An arginine stands on a loop of our target, a bacterial 4,5-dioxygenase, beside a surface rich in histidines. Its positive charge and their hydrogen-bonding rings are part of what our binder, a nanobody, has to meet.

The target: MPEISGYHAHVYFDAETKDLAARICSEARDLFGIDMGRIHERAVGPHPCWSCQLAFGPAQASDVIGWLATHRAGLTVFLHPETGNALQDHRDHAIWMGAQQPLKLDIFE

The starting binder: DVQLVESGGGLVQPGGSLRLSCVASGFTLSIYEMGWVRQAPGKGLEWVSEINTYGDTDYADSVKGRFAISRDNAKNTLYLQMNRLKPEDTAVYYCARGESLDYRIRYAGQGTQVTVSS

Here is the predicted structure of the unmutated complex.
């Protein structure tokens, strides 16, 4: 079994939903003491749209996943573990809340 | 325990170069957005640069083209290469994790002093 050092949840948004995404991410950060990244107003990494990263450890995962599932307010969330294999983490271990989105996986090859 | 330890600062003449290092312990540096902020004497904190988990980098306009952020995942270490230094780059430099790059030093070390002077 690959070791999981942590998880990322990426909250996806656009110009109309930026403030909502920022609020969701900052609330999750404050409630669970997890790391919130920058509000990215451009596509970064494999993500097809604007996003904000939440990073958290295995001990917080159950609480964070449950909260996001019920408080994402219709925004798509892409969640994956960090196992040391980025391609597998984004392709094979992906968890989607809402509609699955096309990822730019070629950056991992 | 999350710790960040900055080093590599010093006194340098204008036009000189320095490389700052930040050794992280208590967490895996590569799974967080990381970056550098600085504080000039008597000033507030200023965002300088960041690197995301995918390796995308970004820079403040005042340092673009002169500074380069990087990391070494095997050493759990973040770097800032600073070239063509100017007196206005004089500051204490801190590495920071996540949203702390927005002027909150929750996960920053003691800082490392950079002084650019003739």
């Amino acid at each position: 079994m690959p070791e999981i050092s942590g998880y990322h949840a990426h909250v996806y948004f656009d110009a109309e939903t930026k403030d909502l995404a920022a609020r969701i991410c900052s609330e999750a950060r404050d409630l669970f003491g997890i790391d919130m990244g920058r509000i990215h107003e451009r596509a970064v990494g494999p993500h097809p749209c604007w996003s904000c990263q939440l990073a958290f450890g295995p001990a917080q995962a159950s609480d964070v996943i449950g909260w996001l599932a019920t408080h994402r307010a219709g925004l798509t969330v892409f969640l994956h573990p960090e196992t040391g294999n980025a391609l597998q983490d984004h392709r094979d271990h992906a968890i989607w809340m809402g509609a699955q989105q096309p990822l730019k996986l070629d950056i991992f090859e | 325990d999350v710790q960040l330890v900055e080093s590599g600062g010093g006194l340098v003449q204008p036009g000189g170069s320095l490389r700052l290092s930040c050794v992280a312990s208590g967490f895996t540096l590569s799974i967080y957005e990381m970056g550098w902020v600085r504080q000039a004497p008597g000033k507030g904190l200023e965002w300088v640069s960041e690197i995301n988990t995918y390796g995308d980098t970004d820079y403040a306009d005042s340092v673009k083209g002169r500074f380069a952020i990087s990391r070494d995942n095997a050493k759990n270490t973040l770097y800032l290469q600073m070239n063509r230094l100017k007196p206005e780059d004089t500051a204490v430099y801190y590495c920071a994790r996540g949203e702390s790059l927005d002027y909150r030093i929750r996960y920053a070390g003691q800082g490392t002093q950079v002084t650019v002077s003739s």

Every structure and effect here is computed, and none is confirmed by experiment.

That arginine is Arg38, and at the start it forms salt bridges with binder Glu50 and Asp58. Binder Tyr54 hydrogen-bonds to target His10, His47 and His90, while binder Arg97 and Glu99 pair with target Asp35 and Arg29, respectively. Each step mutates the template, meaning the best design so far.

Is there any binding penalty from mutating Ile31 to Arg and Thr53 to Ser?

Result: None; the prediction is a bonus. Arg31 keeps isoleucine's backbone hydrogen bond to target His8 and its contact with target Glu82, adding a salt bridge to Glu82 and a hydrogen bond to the backbone of target Phe56. Ser53 still bonds to target Gln53 but no longer rests against His8. The new charge pair is a plausible cause, though neither mutation is tested alone. Both enter the template.

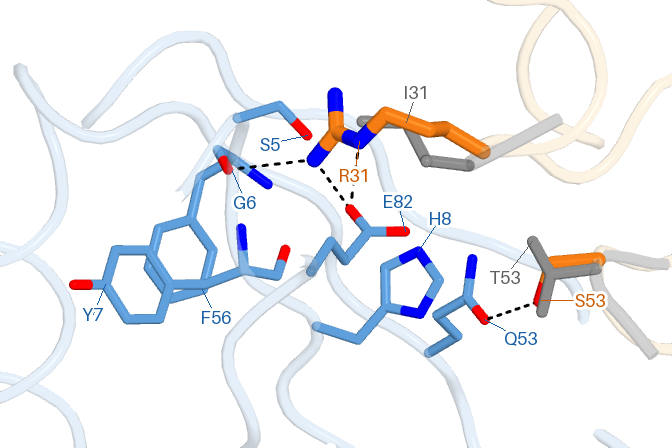
Ile31 to Arg and Thr53 to Ser near target His8, Gln53, Phe56 and Glu82, with old side chains gray, new ones orange and target residues blue. In every panel, a dashed line is a polar contact in that particular model; the text goes by what most predictions agree on, which may be fewer bonds.

Would you expect Tyr32 to Gly, Glu33 to Arg and Asp58 to Thr to loosen the binder's hold?

Result: Yes, the predicted hold loosens greatly, and the binder cannot be placed reliably. In the template, Tyr32 lies against target Asp35 and Ala55, Glu33 hydrogen-bonds to target His40 and the backbone of Arg38, and Asp58 pairs with Arg38. Removing a ring and both acids while bringing a positive charge toward that arginine probably spoils the match. The template stays.

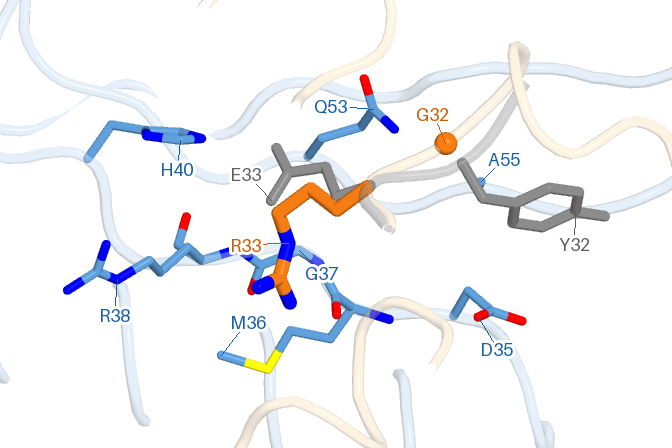
Glu33 to Arg and Tyr32 to Gly, laid onto the template's pose near target Asp35, Arg38, His40 and Ala55.

Does a variant with Arg31 to His, Met34 to Leu and Asp102 to Leu gain or lose affinity?

Result: Neither; predicted affinity is about the same. His31 keeps the backbone bond to target His8, loses the bond to target Phe56, and meets target Glu82 with a hydrogen bond in place of a salt bridge, which may be an adequate substitute. Binder positions 34 and 102 make no lasting contact before or after. Nothing is carried forward.

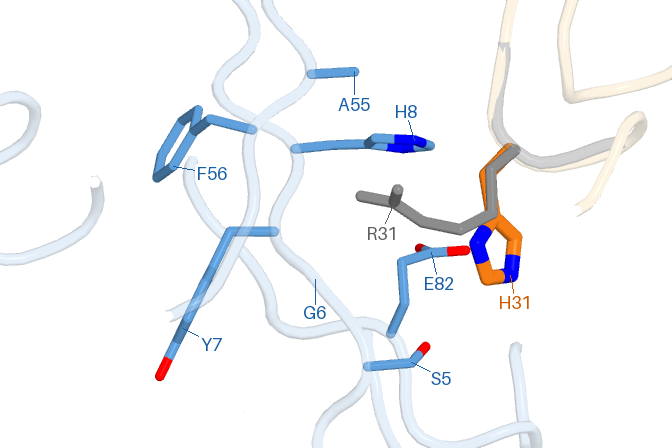
Arg31 to His near target His8, Phe56 and Glu82.

Any binding penalty from Glu33 to Asp and Thr57 to Arg?

Result: Yes, a predicted penalty. The shorter Asp33 still reaches target Gly37 and the Arg38 backbone but loses target His40. Arg57 only grazes target Arg42, where threonine makes a backbone hydrogen bond. Binder Arg31 also lets go of target Phe56, and binder Glu50 loses its salt bridge to Arg38. Short reach and neighbouring positive charges could both contribute, and we keep neither mutation.

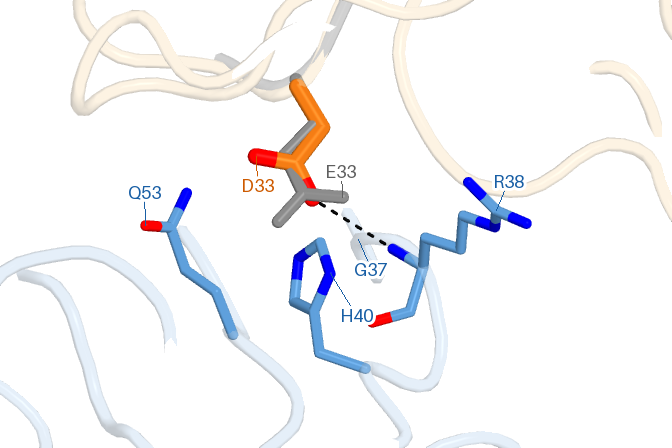
Glu33 to Asp near target Gly37, Arg38 and His40.

Would you expect Tyr103 to Gly to loosen the hold on the target?

Result: No, it tightens the modelled hold. Neither residue touches the target steadily, so the contacts do not explain the gain. Glycine is small and flexible and may let the binder's loop settle more comfortably, but that is an inference. Gly103 joins the template.

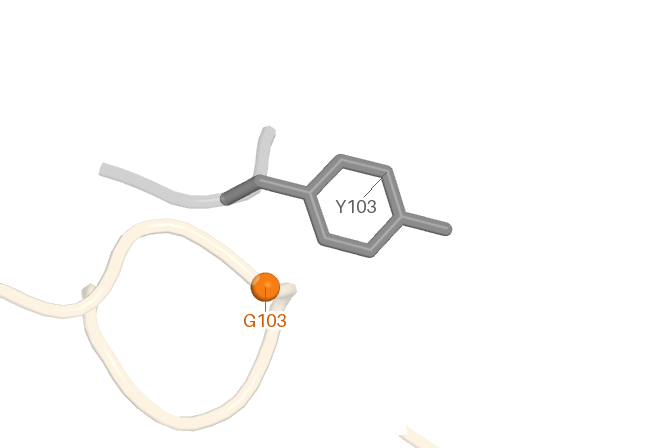
Tyr103 to Gly, with no target residue close enough to be drawn.

Does the Asn52 to Glu variant gain or lose affinity compared with the template?

Result: It loses predicted affinity. Asn52 only brushes target His40 and Val44, whereas Glu52 presses against Val44. A carboxylate beside a nonpolar side chain may give up water without finding a polar partner, so closer contact need not help. Asn52 stays.

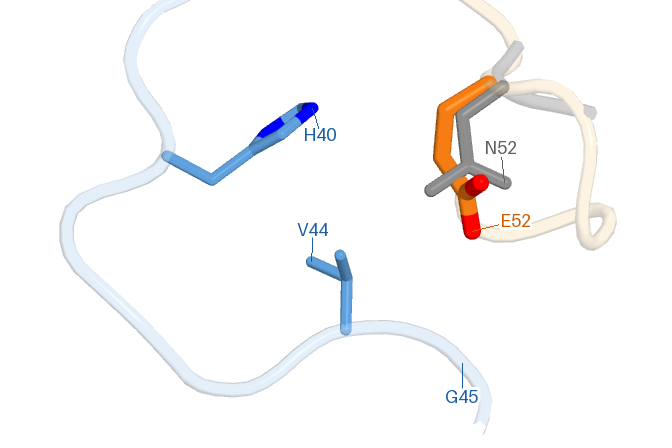
Asn52 to Glu near target His40, Val44 and Gly45.

Is there a binding penalty for Asp58 to Ala?

Result: Yes, a computed penalty. Asp58 lies against target Arg38 and forms a salt bridge with it; alanine does neither and scarcely reaches target Arg42. Binder Asp102 picks up a salt bridge to Arg38, apparently without making up the loss. This single mutation suggests that the acid's position matters, and we retain Asp58.

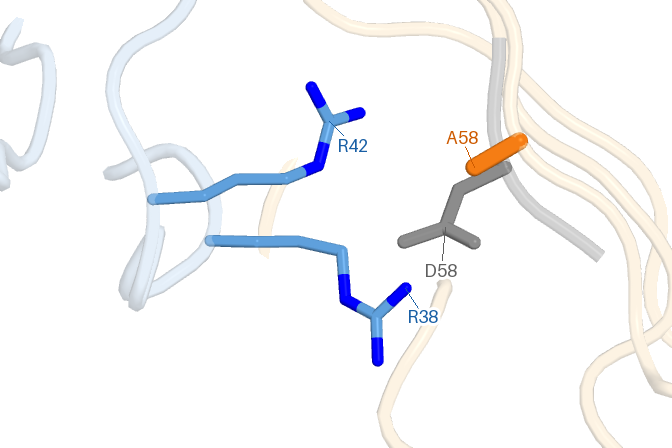
Asp58 to Ala near target Arg38 and Arg42.

Would you expect Glu50 to Asp, Arg104 to Thr and Arg106 to Lys to loosen the hold?

Result: No, the predicted hold is essentially unchanged. Asp50 preserves the salt bridge to target Arg38, though it loses glutamate's close packing. Thr104 removes a positive charge near target Arg29, and Lys106 gives up a faint contact with target Gly33. These effects may be small or may cancel. The template stands.

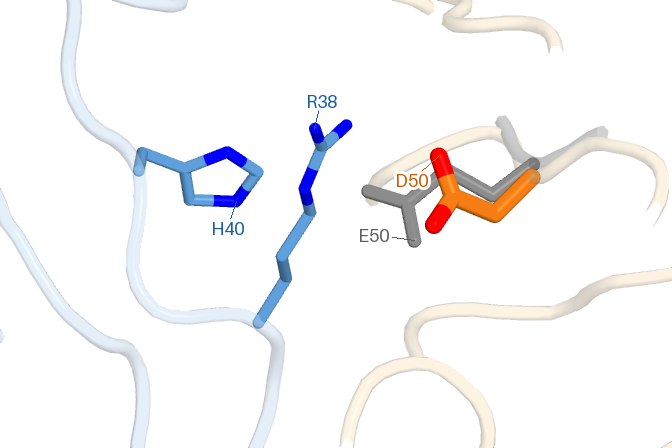
Glu50 to Asp near target Arg38 and His40.

With Asn52 to Met and Arg106 to Thr, does the binder gain or lose affinity?

Result: It is predicted to lose affinity. Met52 settles against target Val44, and Thr106 has no stable contact. Target Arg38 exchanges its salt bridge with binder Asp58 for one with Asp102. Although this step does not isolate position 52, both longer residues tried there accompany a loss, so bulk may matter more than charge. Both mutations are dropped.

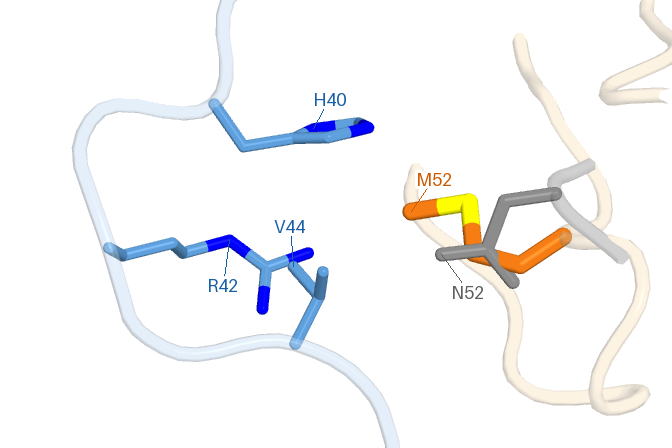
Asn52 to Met near target His40, Arg42 and Val44.

Any binding penalty from Glu33 to Trp, Tyr54 to Asp and Asp56 to Glu?

Result: Yes, a large predicted penalty, with no dependable arrangement of the complex. The template's Tyr54 bonds to the target's histidines while nestling against target Gly45, Pro46 and Phe108, a space aspartate probably cannot fill. Tryptophan removes the acid that bonds to target His40, and Glu56 lengthens the one that bonds to the Gly45 backbone. We cannot divide the blame, and we keep none of them.

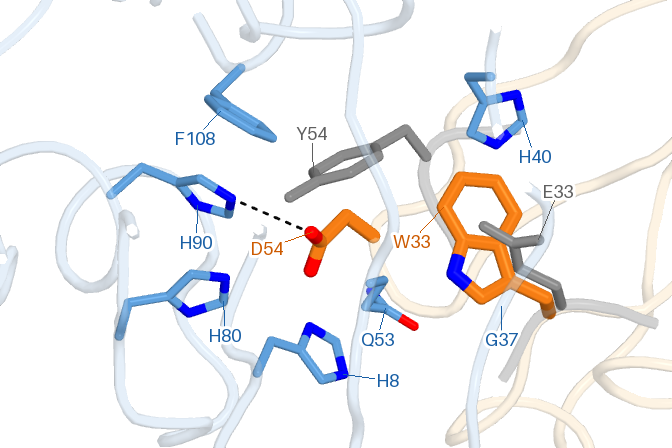
Tyr54 to Asp and Glu33 to Trp near target Gly37, His40, His90 and Phe108.

Would you expect Asp102 to Tyr to loosen the binder's grip?

Result: No, the modelled grip stays about the same. Asp102 has only a glancing contact with target Arg29, while tyrosine lies against target Arg38. Aromatic rings often sit well beside arginine, yet this added contact brings no clear benefit. Asp102 remains.

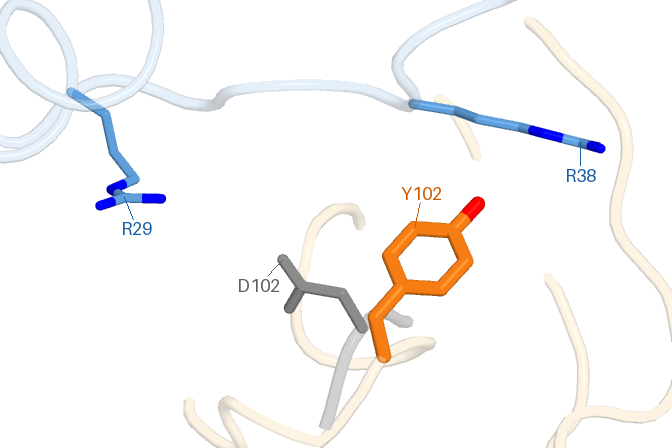
Asp102 to Tyr near target Arg29 and Arg38.

Is affinity gained or lost with Ser53 to Arg, Gly98 to Asn and Arg104 to Thr?

Result: Predicted affinity falls sharply, and the binder's placement becomes uncertain. The template's small Ser53 bonds to target Gln53, and Gly98 skims target Asp35 and Met36. Larger side chains may crowd either spot. Thr104 has already appeared in a neutral variant, making it the less likely culprit. The template is unchanged.

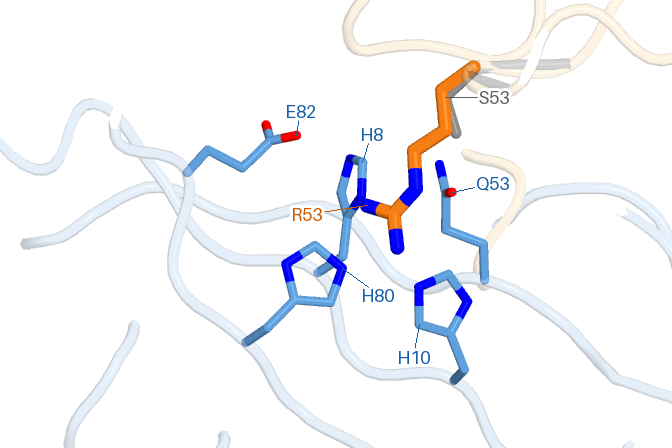
Ser53 to Arg, laid onto the template's pose near target His8, His10, Gln53 and His80.

Is there any binding penalty from Glu50 to Asn, Ser53 to Thr and Ile105 to Leu?

Result: None; it is a predicted bonus. Thr53 keeps the hydrogen bond to target Gln53 and regains contact with target His8, presumably through its extra methyl group. Asn50 still lies against target Arg38 without a salt bridge, and position 105 has no steady contact either way. Binder Arg31 loses its links to target Glu82 and Phe56, so these appear dispensable. No single mutation can claim the gain, and all three enter the template.

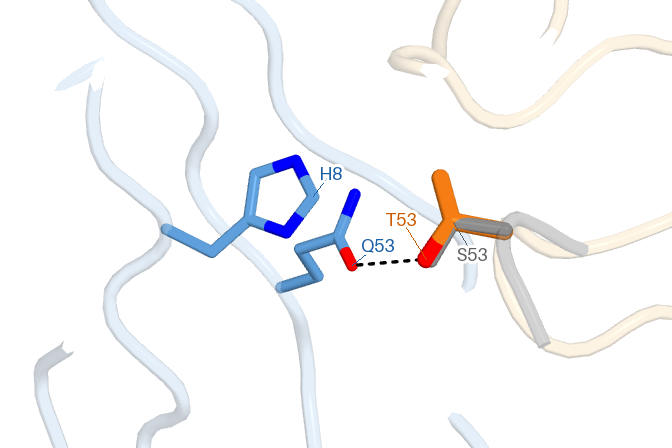
Ser53 to Thr near target His8 and Gln53.

Would you expect Tyr32 to Arg, Thr53 to His and Arg106 to Tyr to loosen the hold?

Result: Yes, the computed hold loosens greatly, leaving no trustworthy view of the new contacts. Arg32 removes the ring that covers target Asp35 and Ala55, and His53 puts a ring where threonine fits against target His8 and Gln53. Either seems a likelier cause than replacing Arg106, which hardly meets target Arg29. All three are set aside.

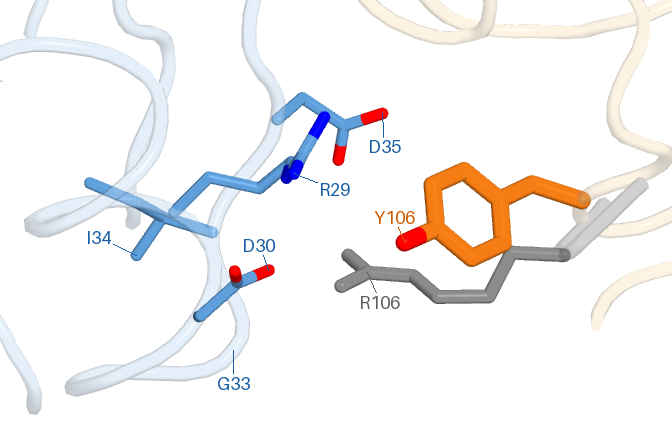
Arg106 to Tyr, laid onto the template's pose near target Arg29, Gly33 and Asp35.

Does the variant with Arg31 to Gln and Asn50 to Glu gain or lose affinity?

Result: It loses a great deal of predicted affinity. Gln31 keeps the hydrogen bonds that Arg31 now makes to target Ser5 and His8, and adds contact with target Glu82. Glu50 restores its salt bridge to target Arg38. Elsewhere, binder Glu99 gains a salt bridge to target Arg29 but stops packing against target Met36, and binder Asp58 loses the salt bridge it now has with target Arg42. Those losses may matter, but they do not readily explain so large a drop. We keep the template.

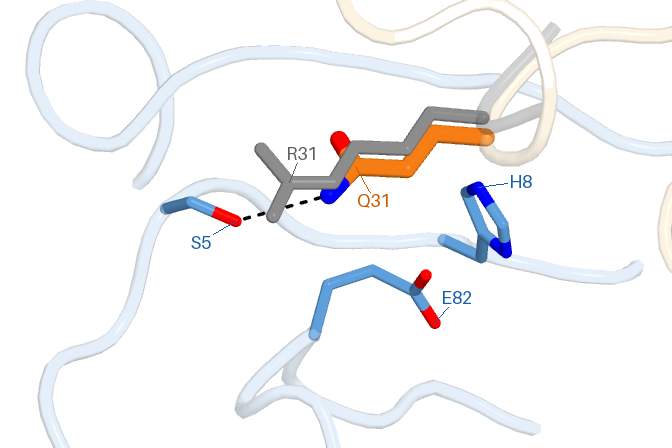
Arg31 to Gln near target Ser5, His8 and Glu82.

Any binding penalty from Arg31 to Gly and Asp56 to Phe?

Result: Yes, a heavy one in the prediction. Gly31 retains the backbone bond to target His8 but loses the bond to target Ser5. Phe56 lies against target Val44 and Gly45, giving up aspartate's hydrogen bond to the Gly45 backbone. Nonpolar contact seems a poor exchange for these bonds, though either mutation could dominate. Neither is kept.

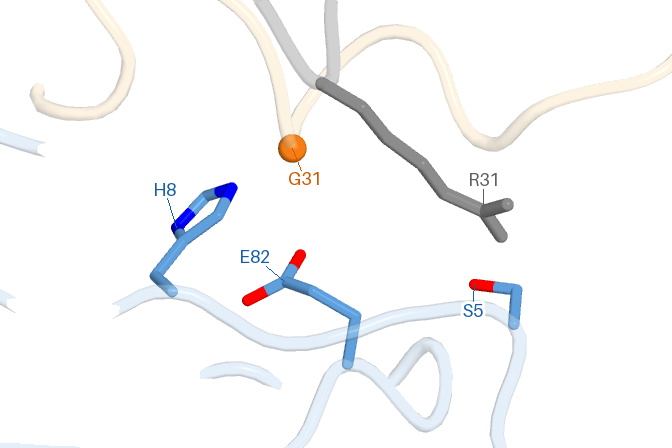
Arg31 to Gly near target Ser5, His8 and Glu82.

Would you expect Glu33 to Leu and Thr53 to Glu to loosen the hold?

Result: Yes, the predicted hold is far looser, and no convincing complex emerges. Leucine's side chain cannot reproduce the hydrogen bonds from Glu33 to target His40 and the Arg38 backbone. Glu53 may be too long for the space by target His8, in line with the other large residues tried there, though none is tested alone. The template stays.

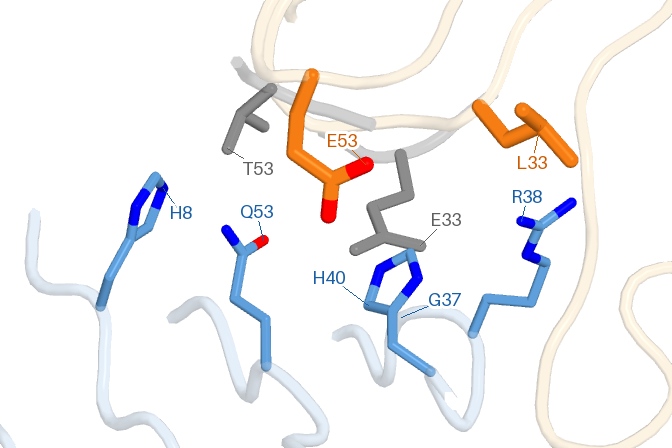
Glu33 to Leu and Thr53 to Glu near target His8, Arg38, His40 and Gln53.

The best design overall carries Ile31 to Arg, Glu50 to Asn, Tyr103 to Gly and Ile105 to Leu, with position 53 back at threonine. It is predicted to bind far better than the start, and its interface is modelled with confidence.

Its sequence: DVQLVESGGGLVQPGGSLRLSCVASGFTLSRYEMGWVRQAPGKGLEWVSNINTYGDTDYADSVKGRFAISRDNAKNTLYLQMNRLKPEDTAVYYCARGESLDGRLRYAGQGTQVTVSS

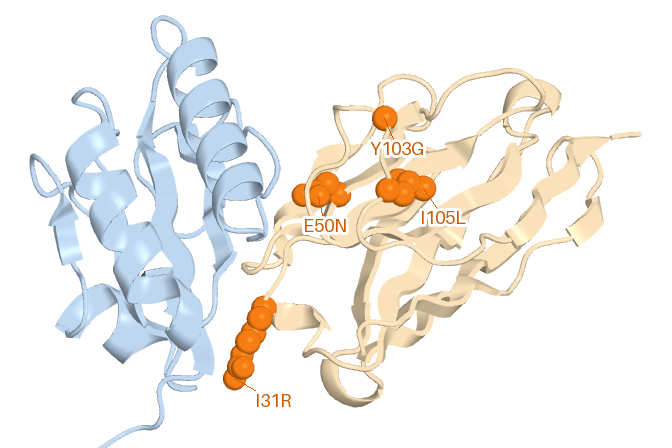
The final complex, with the target pale blue, the binder pale orange and side chains that differ from the start as orange spheres.

So what does this target want? At its histidines, the predictions favor designs that keep binder Tyr54, whose ring and hydroxyl suit target His10, His47 and His90. Beside it they favor a small hydroxyl residue at binder position 53, facing target His8 and Gln53, and a compact Asn52. Along the target loop from Arg38 to Gly45, they favor the binder acids Glu33, Asp56 and Asp58, of which only Asp58 is tested alone. In the best design it pairs with target Arg42, while binder Trp47 and neutral Asn50 rest against Arg38.

The favored binder also has Arg31 bonding to target Ser5 and His8, aromatic Tyr32 and positive Arg97 against target Asp35, Glu99 along target Met36, and glycine at position 103, outside the contacts. The predictions argue against longer side chains at binder positions 52 and 53, against combinations that remove Tyr32 or Tyr54 or alter those loop-facing acids, and against assuming that an extra contact or salt bridge must improve a design.